# Reshaping a nanobody against a bacterial DUF2442 protein

The target is a bacterial DUF2442 domain-containing protein: MIANAALWDKHGYLIGVVKVKTSLDYRLHLEFENGENRIFDMSPYLEKKPFSPLKVLSLFAMASVDYGTVVWPGNIDMAPETLYARSVPA

The starting nanobody, numbered sequentially along its chain, is: QLQLVESGGGLVQAGGSMRLSCAASGFSGIRFMGWHRQAPGKQRELVAKIRRYNAYVDDSVKGRFTISRDNTKNTVYLQMNSLKVEDTAVYYCAALVYERGQLYDYWGQGTQVTVSS

Computed backbone of the complex, before any changes:
Amino acid sequence: MIANAALWDKHGYLIGVVKVKTSLDYRLHLEFENGENRIFDMSPYLEKKPFSPLKVLSLFAMASVDYGTVVWPGNIDMAPETLYARSVPA
Amino acid sequence: QLQLVESGGGLVQAGGSMRLSCAASGFSGIRFMGWHRQAPGKQRELVAKIRRYNAYVDDSVKGRFTISRDNTKNTVYLQMNSLKVEDTAVYYCAALVYERGQLYDYWGQGTQVTVSS
């Protein structure tokens, strides 16, 4: 049953993350479902709830993909639309 | 085996409350779980959806309906408060799933919610 995107989003567009890797400088290296590879700088978000625990690099490095976005232990996730809009091409 | 197990629904007076639940099993790659509704003679419309933690509730029911997730499993709940006759519809649990580069939707059987004045 191929999804009808209009039933899930009023603009009919859905974007998701399929792979993530972290680096020691608080960057996320992302692959999106459309094939794009992008780099997202997490540094500006580390002073904001709920992301402040990610200042600990070992926790930041535990990033994984779930539900089509990046998630961390401690019920931390980021909207994939933000990851896409605020990232730069790799 | 892929399953969406719905519970809740029924008849309620206007101003009342009701809670629907939906448990998903056998799925991998879930992007959203949510609730859609279809009133007689109308098209199916999104009521609420939830990713891992981020939730969306349609403007027509915002402030009255809440979607939530059990932290430990793929079970979602729709709490419906201050119900109006206009909320009368069949409510469908649904899952949006990413598989092999494609998005698929899966639907529950639907649950009648009837709001009497």
């Amino acid at each position: 049953m191929i999804a009808n995107a209009a039933l899930w989003d009023k603009h009919g567009y859905l974007i998701g993350v399929v792979k993530v890797k972290t680096s020691l400088d608080y960057r996320l290296h992302l692959e999106f479902e459309n094939g794009e590879n992008r780099i997202f700088d997490m540094s500006p978000y580390l002073e904001k709830k709920p992301f402040s625990p990610l200042k600990v690099l070992s926790l930041f490095a535990m990033a994984s993909v779930d539900y089509g976005t990046v998630v961390w232990p401690g019920n931390i996730d980021m909207a994939p639309e933000t990851l896409y809009a605020r990232s730069v091409p790799a | 085996q892929l399953q969406l197990v719905e519970s809740g629904g029924g008849l309620v007076q206007a101003g009342g409350s009701m809670r629907l639940s939906c448990a998903a099993s056998g799925f991998s790659g879930i992007r959203f779980m949510g609730w859609h509704r279809q009133a007689p003679g109308k098209q199916r419309e999104l009521v609420a959806k939830i990713r891992r933690y981020n939730a969306y509730v349609d403007d027509s029911v915002k402030g009255r309906f809440t979607i939530s997730r059990d932290n430990t499993k793929n079970t979602v709940y729709l709490q419906m408060n201050s119900l109006k006759v206009e909320d009368t519809a069949v409510y469908y649990c649904a899952a949006l799933v990413y598989e092999r580069g494609q998005l698929y939707d899966y639907w529950g059987q639907g649950t009648q919610v009837t709001v009497s004045s």

Every structure and effect described here comes from computation, and none has been confirmed by experiment.

## Round 1: What do I30L and D105L do?

In the starting nanobody, Ile30 in the CDR1 loop rests against target Tyr67. Asp105 in CDR3 hydrogen-bonds to the target's backbone at Met1 and Asn4 and touches its Ala3 and Trp8.

The predicted effect is strongly negative, so the starting design remains the current lead. No reliable binding arrangement emerges. Leucine cannot make aspartate's side-chain hydrogen bonds, a plausible cost, though either substitution could be responsible.

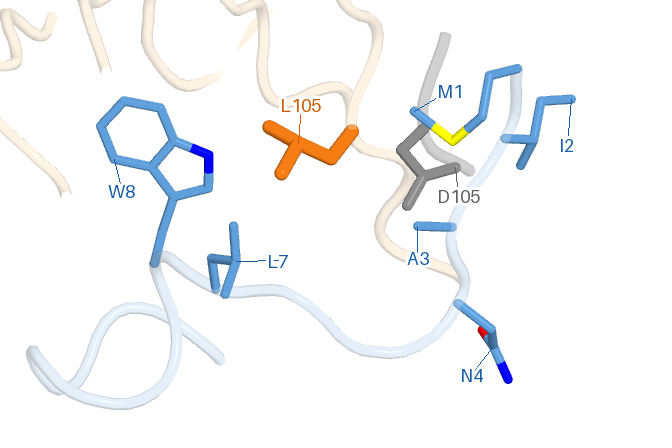
D105L is shown near target Met1, Asn4 and Trp8, with the old side chain in gray, the new one in orange and target residues in blue. Dashes in these pictures mark polar contacts in a single prediction; the description keeps to bonds found in a majority of the models.

## Round 2: How do R51F and Y104V fare?

The binder's Arg51, in CDR2, hydrogen-bonds to the backbone of target Tyr67 and lies against that residue, Thr69 and Pro80. Tyr104 in CDR3 covers target Met1 and Ile2.

This pair has a large negative predicted effect and is dropped. The nanobody's placement becomes uncertain. Phenylalanine lacks arginine's charge and hydrogen-bond donors, while valine offers less surface than tyrosine, and both losses may matter.

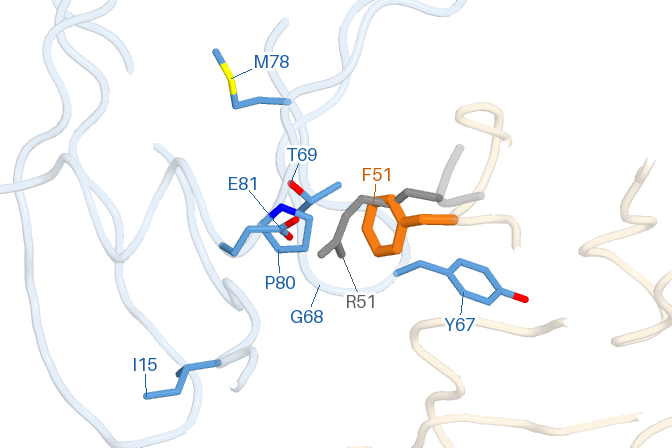
R51F is shown with target Tyr67, Thr69, Pro80 and Glu81.

## Round 3: What if R51F comes with Q102Y?

Binder Arg51, the partner of target Tyr67's backbone, again becomes phenylalanine. This time the other substitution replaces Gln102, a CDR3 residue touching target Ile2.

Again the predicted effect is strongly negative, and the lead stays. There is no dependable complex to inspect. Suspicion falls on the shared R51F, although it is never tested alone.

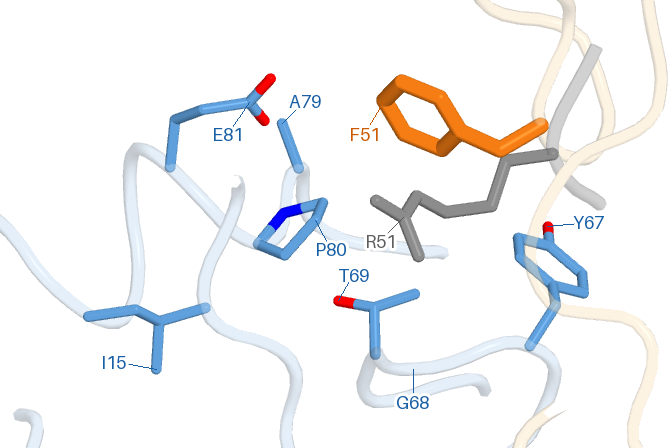
R51F appears among target Tyr67, Gly68, Pro80 and Glu81.

## Round 4: What comes of I30N and L96E?

Two hydrophobic binder residues turn polar: Ile30, beside target Tyr67, and Leu96 in CDR3, which leans on target Trp8.

The prediction is negative by a wide margin, so neither is kept. The model cannot settle on a docked position. One likely problem is glutamate, whose charge would be costly to bury against a tryptophan ring.

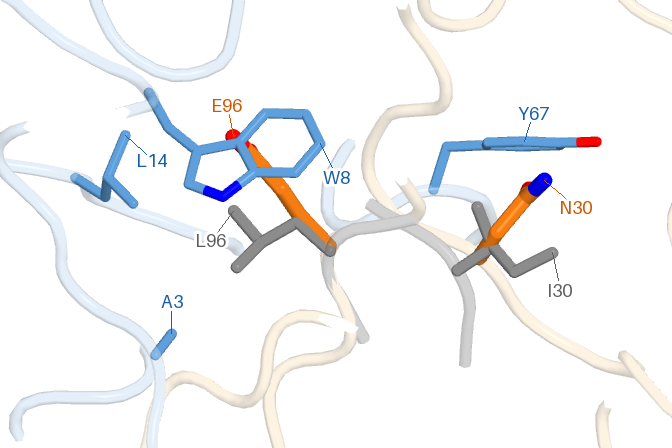
L96E and I30N are overlaid on the earlier design's pose, near target Trp8, Leu14 and Tyr67.

## Round 5: What about R51K and Y104F?

Both substitutions are conservative. Binder Arg51, which meets target Tyr67, Thr69 and Pro80, keeps its charge, and binder Tyr104 keeps the ring it lays on target Met1 and Ile2.

The predicted effect is negative, though less severe than in earlier rounds, and the lead is unchanged. With the geometry uncertain, one can only infer that arginine's branched tip or tyrosine's hydroxyl supplies something its replacement lacks.

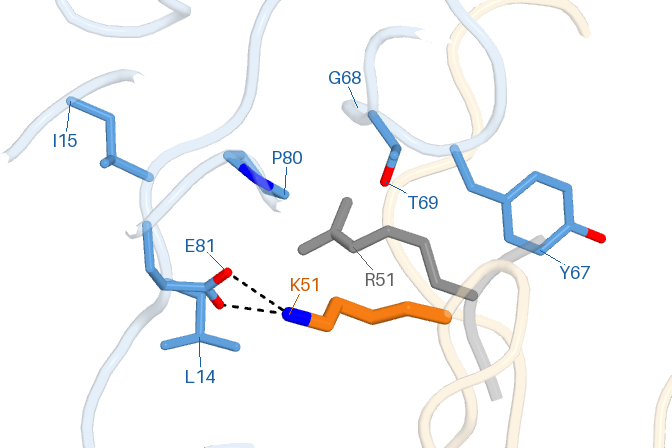
R51K is drawn beside target Tyr67, Thr69, Pro80 and Glu81.

## Round 6: Where do R31Y and D105P take the design?

Arg31 in CDR1 forms a salt bridge with target Glu33 and touches target Gly68. Binder Asp105 bonds to the target's backbone at Met1 and Asn4.

A large negative predicted effect rules the pair out. No convincing complex forms in the model. Tyrosine cannot keep the salt bridge, and proline has neither a backbone NH nor a carboxylate, so both sites may suffer.

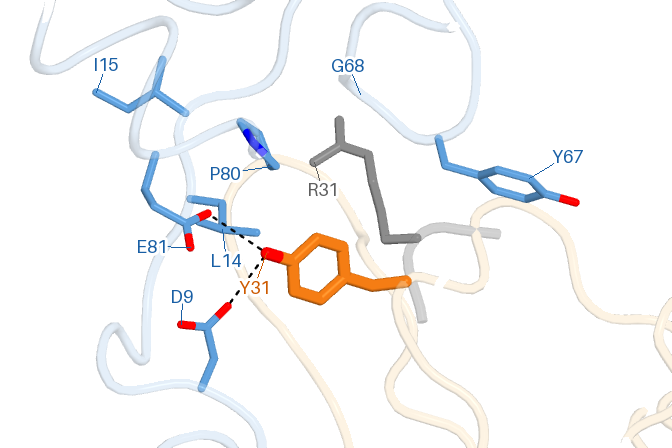
R31Y is shown with target Leu14, Ile15, Tyr67 and Gly68.

## Round 7: How does R31Y do alongside Y104M?

The binder again trades Arg31, the partner of target Glu33, for tyrosine. Methionine replaces its Tyr104, which sits on target Met1 and Ile2.

Here too the predicted effect is sharply negative, leaving the starting design in the lead. The contacts cannot be read with confidence. Losing the Arg31 charge would explain both R31Y results, but each includes another substitution.

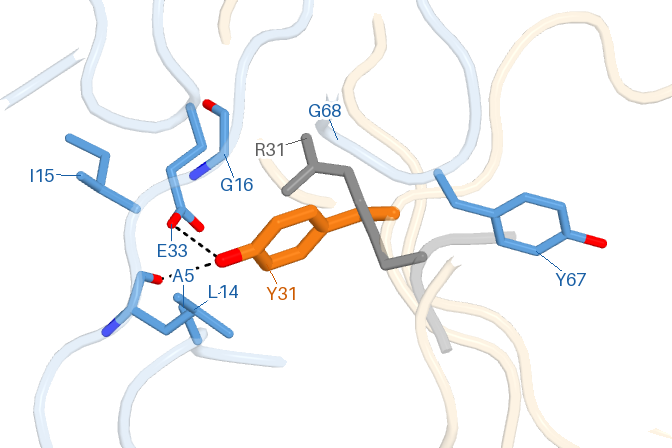
R31Y appears near target Gly16, Glu33, Tyr67 and Gly68.

## Round 8: What happens with M33I and N54S?

Met33 in CDR1 only grazes target Trp8. Asn54 in CDR2 hydrogen-bonds to target Asp77.

The predicted effect is positive, and both substitutions enter the current lead. Binder Ile33 has no consistent target contact, while Ser54 holds target Asp77 through a backbone hydrogen bond as well as its side chain. Elsewhere, binder Arg51 stops resting against target Tyr67. The shorter serine may let the loop fit more closely around the aspartate, though Ile33 could contribute from within the nanobody.

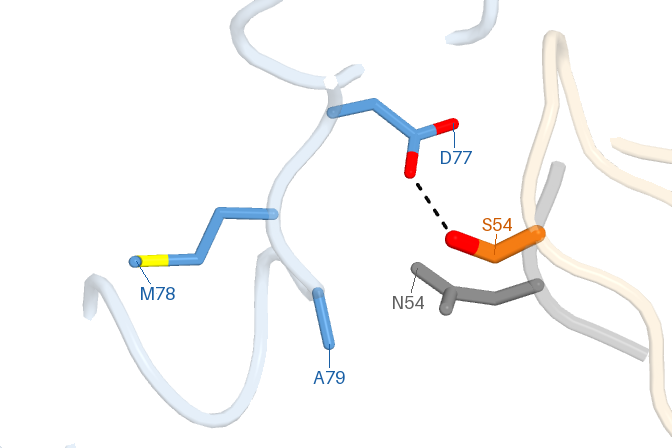
N54S is shown beside target Asp77, Met78 and Ala79.

## Round 9: What do S54N and V57Y change?

Binder Ser54, bonded to target Asp77, returns to asparagine. Val57, also in CDR2, has no lasting contact with the target.

This round's predicted effect is negative, so the lead keeps Ser54 and Val57. Asn54 still bonds to target Asp77 but lacks the backbone hydrogen bond, and Tyr57 finds no steady partner. Binder Arg51 also loses a salt bridge that it makes to target Glu81 in the lead. That supports a preference for serine at 54 without isolating it.

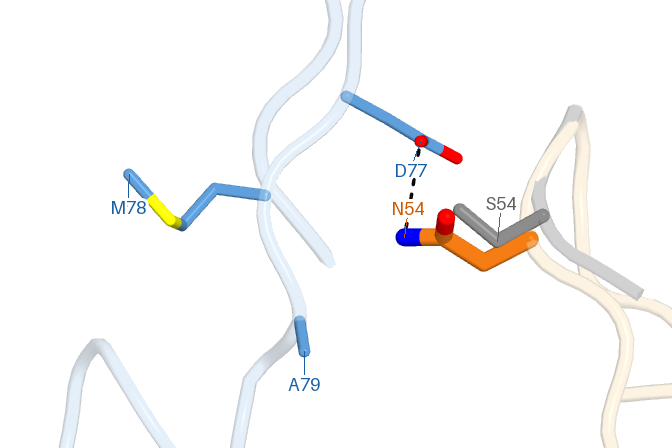
S54N is drawn with target Asp77, Met78 and Ala79.

## Round 10: How do Q102R and L103Y play out?

In CDR3, Gln102 touches target Ile2. Its neighbor Leu103 pairs backbone to backbone with target Ala3 and rests on target Leu14.

The pair has a positive predicted effect and is carried forward. Arg102 only brushes target Ile2. Tyr103 keeps leucine's contacts and also reaches target Glu33, touching it and forming a hydrogen bond, while binder Arg51 settles back against target Tyr67. Tyrosine is the likelier contributor, since its ring and hydroxyl suit a hydrophobic patch with an acidic edge.

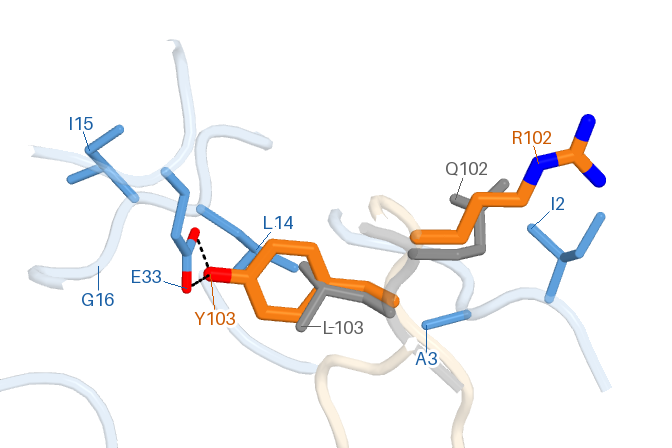
L103Y and Q102R are shown with target Ile2, Ala3, Leu14 and Glu33.

## Round 11: What is the effect of Y53G and A94L?

Tyr53 in CDR2 lies across target Asn75, Ile76 and Asp77, with a backbone hydrogen bond to the last. Ala94 in CDR3 sits against target Trp8.

The predicted effect is heavily negative, and both are discarded. The nanobody no longer has a well-defined position. Glycine removes a broad contact surface and may loosen the loop, while leucine may crowd the tryptophan.

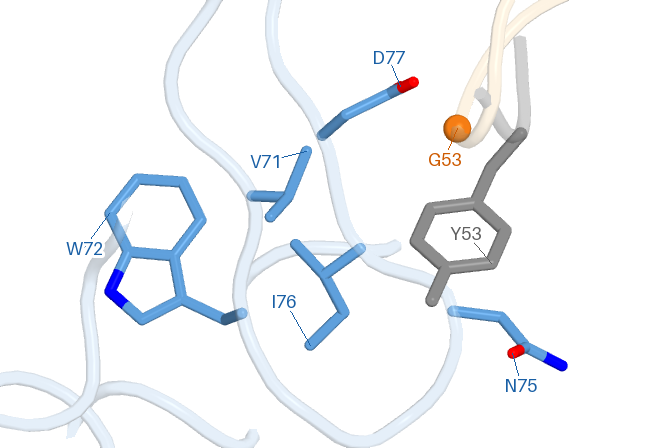
Y53G is overlaid on the earlier design's pose, near target Val71, Asn75, Ile76 and Asp77.

## Round 12: What follows from F32A and V57Y?

Phe32 in CDR1 presses against target Trp8, whereas binder Val57 has no regular partner on the target.

Together they give a positive predicted effect and join the current lead. Ala32 still touches the tryptophan, and Tyr57 again makes no steady contact. Elsewhere, binder Arg52 gains a backbone hydrogen bond to target Asp77, binder Tyr53 reaches target Val71, and binder Tyr103 reaches target Ile15. Binder Arg51 lets go of target Tyr67 and Thr69.

A smaller residue at 32 may allow the nanobody to reseat itself, although a contribution from Tyr57 cannot be excluded.

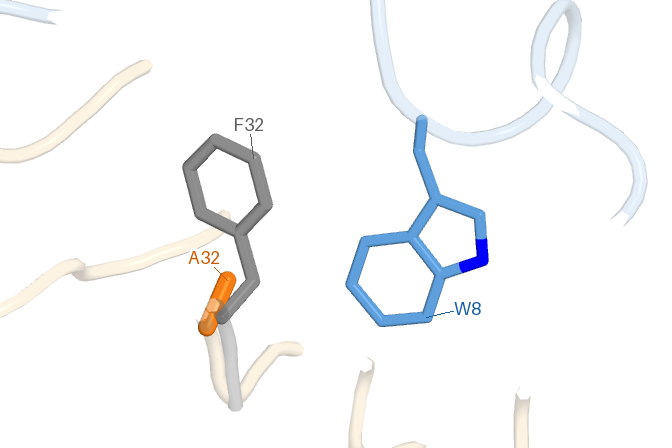
F32A is shown next to target Trp8.

## Round 13: How does the design respond to Y53T and Y98Q?

Binder Tyr53 now spans target Val71, Asn75, Ile76 and Asp77. Tyr98 in CDR3 lies against target Glu33.

The predicted effect is strongly negative, and the lead holds. Gln98 still touches the glutamate. Thr53 keeps the backbone bond to target Asp77 and adds another hydrogen bond there, but rests only on target Asn75. Several other contacts disappear, including binder Arg52's bond to the same aspartate. The extra hydrogen bond seems a poor trade for the ring's coverage.

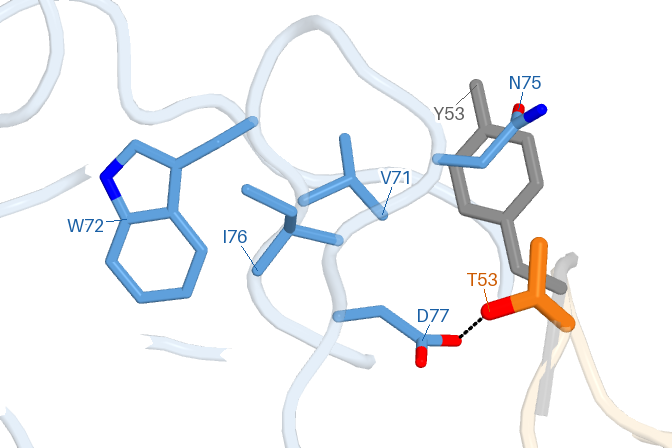
Y53T appears with target Val71, Asn75, Ile76 and Asp77.

## Round 14: What do R31E and S54I bring?

Binder Arg31 bridges to target Glu33 and touches target Tyr67 and Gly68. Binder Ser54 hydrogen-bonds to target Asp77.

They bring a large negative predicted effect, and neither is retained. The model yields no trustworthy arrangement. Both substitutions plausibly mismatch an acidic partner: glutamate would repel target Glu33, and isoleucine has no hydroxyl to offer target Asp77.

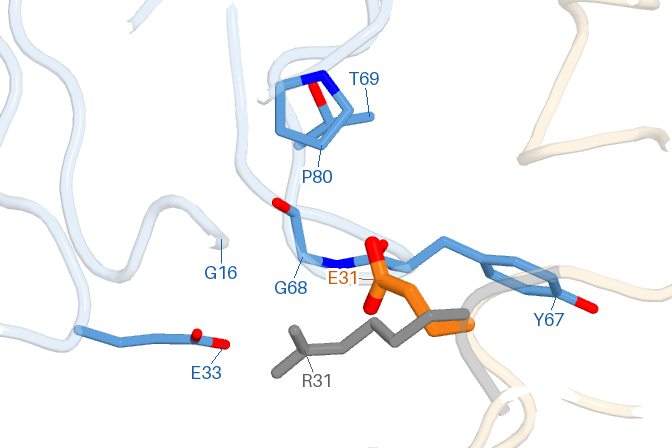
R31E is overlaid on the earlier design's pose, beside target Glu33, Tyr67 and Gly68.

## Round 15: What happens with A32V and R51P?

Binder Ala32 touches target Trp8. Binder Arg51 rests on target Pro80 and forms a salt bridge with target Glu81.

The predicted effect comes out negative, so the lead stands. Val32 keeps the tryptophan contact, but Pro51 merely skims target Thr69. Binder Leu46 and Lys49 no longer lie against target Trp8, and a few contacts shift around target Asp66 and Tyr67. The missing salt bridge is a likely cost, and valine's bulk may also disturb the fit.

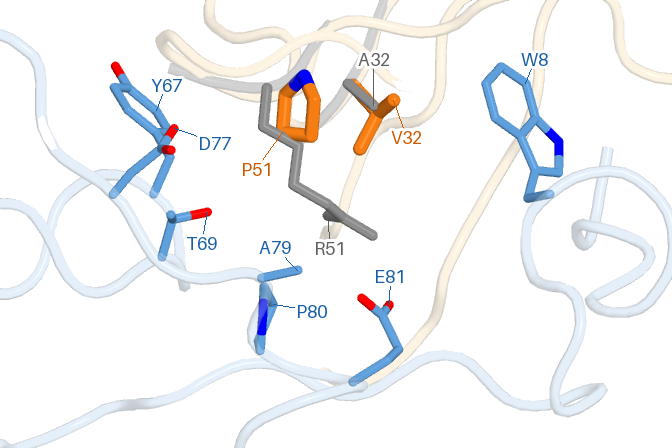
R51P and A32V are shown with target Trp8, Thr69, Pro80 and Glu81.

## Round 16: How do I30Y and Y103A fare?

Binder Ile30 now only grazes target Tyr67. Binder Tyr103 covers the target's Leu14, Ile15 and Glu33, and hydrogen-bonds to that glutamate and to the target's backbone at Ala3 and Gly16.

Their predicted effect is steeply negative, and they are set aside. Tyr30 stays as marginal as isoleucine, while Ala103 retains only the backbone bond to target Ala3. Binder Arg31 and Asp105 also lose contacts with target Gly68 and Asn4, respectively. Removing the Tyr103 side chain is the most direct explanation.

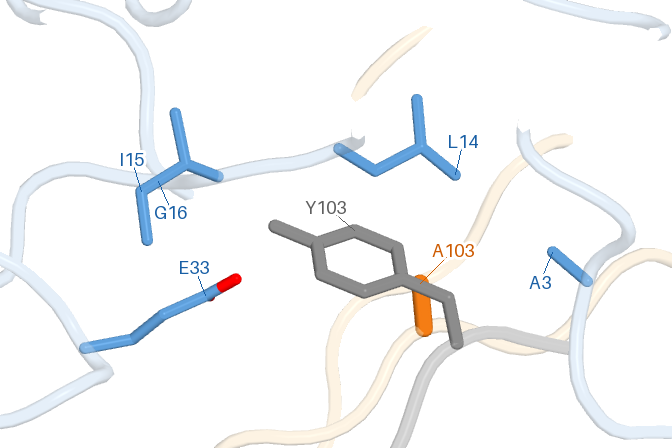
Y103A is drawn with target Ala3, Leu14, Ile15, Gly16 and Glu33.

## Round 17: What if I30Y comes with R31I?

Both substitutions fall in CDR1. Ile30 brushes target Tyr67, while Arg31 pairs with target Glu33 and touches target Tyr67 and Gly68.

The predicted effect is strongly negative, and the lead is unchanged. Tyr30 has no stable contact, and Ile31 keeps only target Tyr67. Binder Arg52 and Tyr53 also slip off target Val71, and binder Lys49 stops resting on target Trp8. The lost salt bridge is the probable cause, consistent with every replacement of Arg31, though none is made alone.

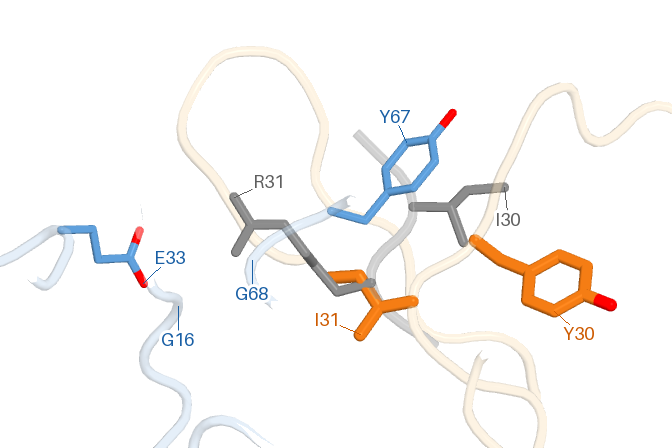
R31I and I30Y appear near target Glu33, Tyr67 and Gly68.

## What this target wants from a binder

The best design is the lead from round 12, carrying F32A, M33I, N54S, V57Y, Q102R and L103Y. Their combined predicted effect relative to the start is strongly positive, and the interface is modelled with confidence.

Its sequence is: QLQLVESGGGLVQAGGSMRLSCAASGFSGIRAIGWHRQAPGKQRELVAKIRRYSAYYDDSVKGRFTISRDNTKNTVYLQMNSLKVEDTAVYYCAALVYERGRYYDYWGQGTQVTVSS

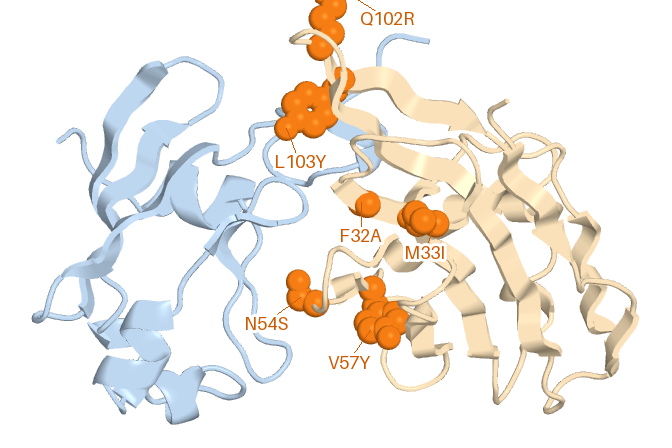
The final complex shows the target in pale blue and the binder in pale orange, with side chains that differ from the start as orange spheres.

The predictions favor a binder that complements the target's acidic residues. Binder Arg31, Arg51 and Arg52 form salt bridges with target Glu33, Glu81 and Asp66, respectively, and a small hydrogen-bonding serine at binder position 54 suits target Asp77. They also favor tyrosines at binder positions 53 and 103, the first covering target Val71 and Asn75 through Asp77, the second linking target Leu14 and Ile15 with Glu33.

Around target Trp8, the favored binder has small side chains at 32 and 94, a hydrophobic Leu96, and Asp105, which also fastens the target's N-terminal backbone. Binder His36, Leu46 and Lys49 complete that site but, like Arg52, are never varied.

The predictions argue against replacing the arginines at 31 and 51, shrinking the tyrosines at 53 and 103, making position 105 nonpolar, or adding bulk or a new charge beside target Trp8. Because the substitutions always come in pairs, each of these preferences remains an inference.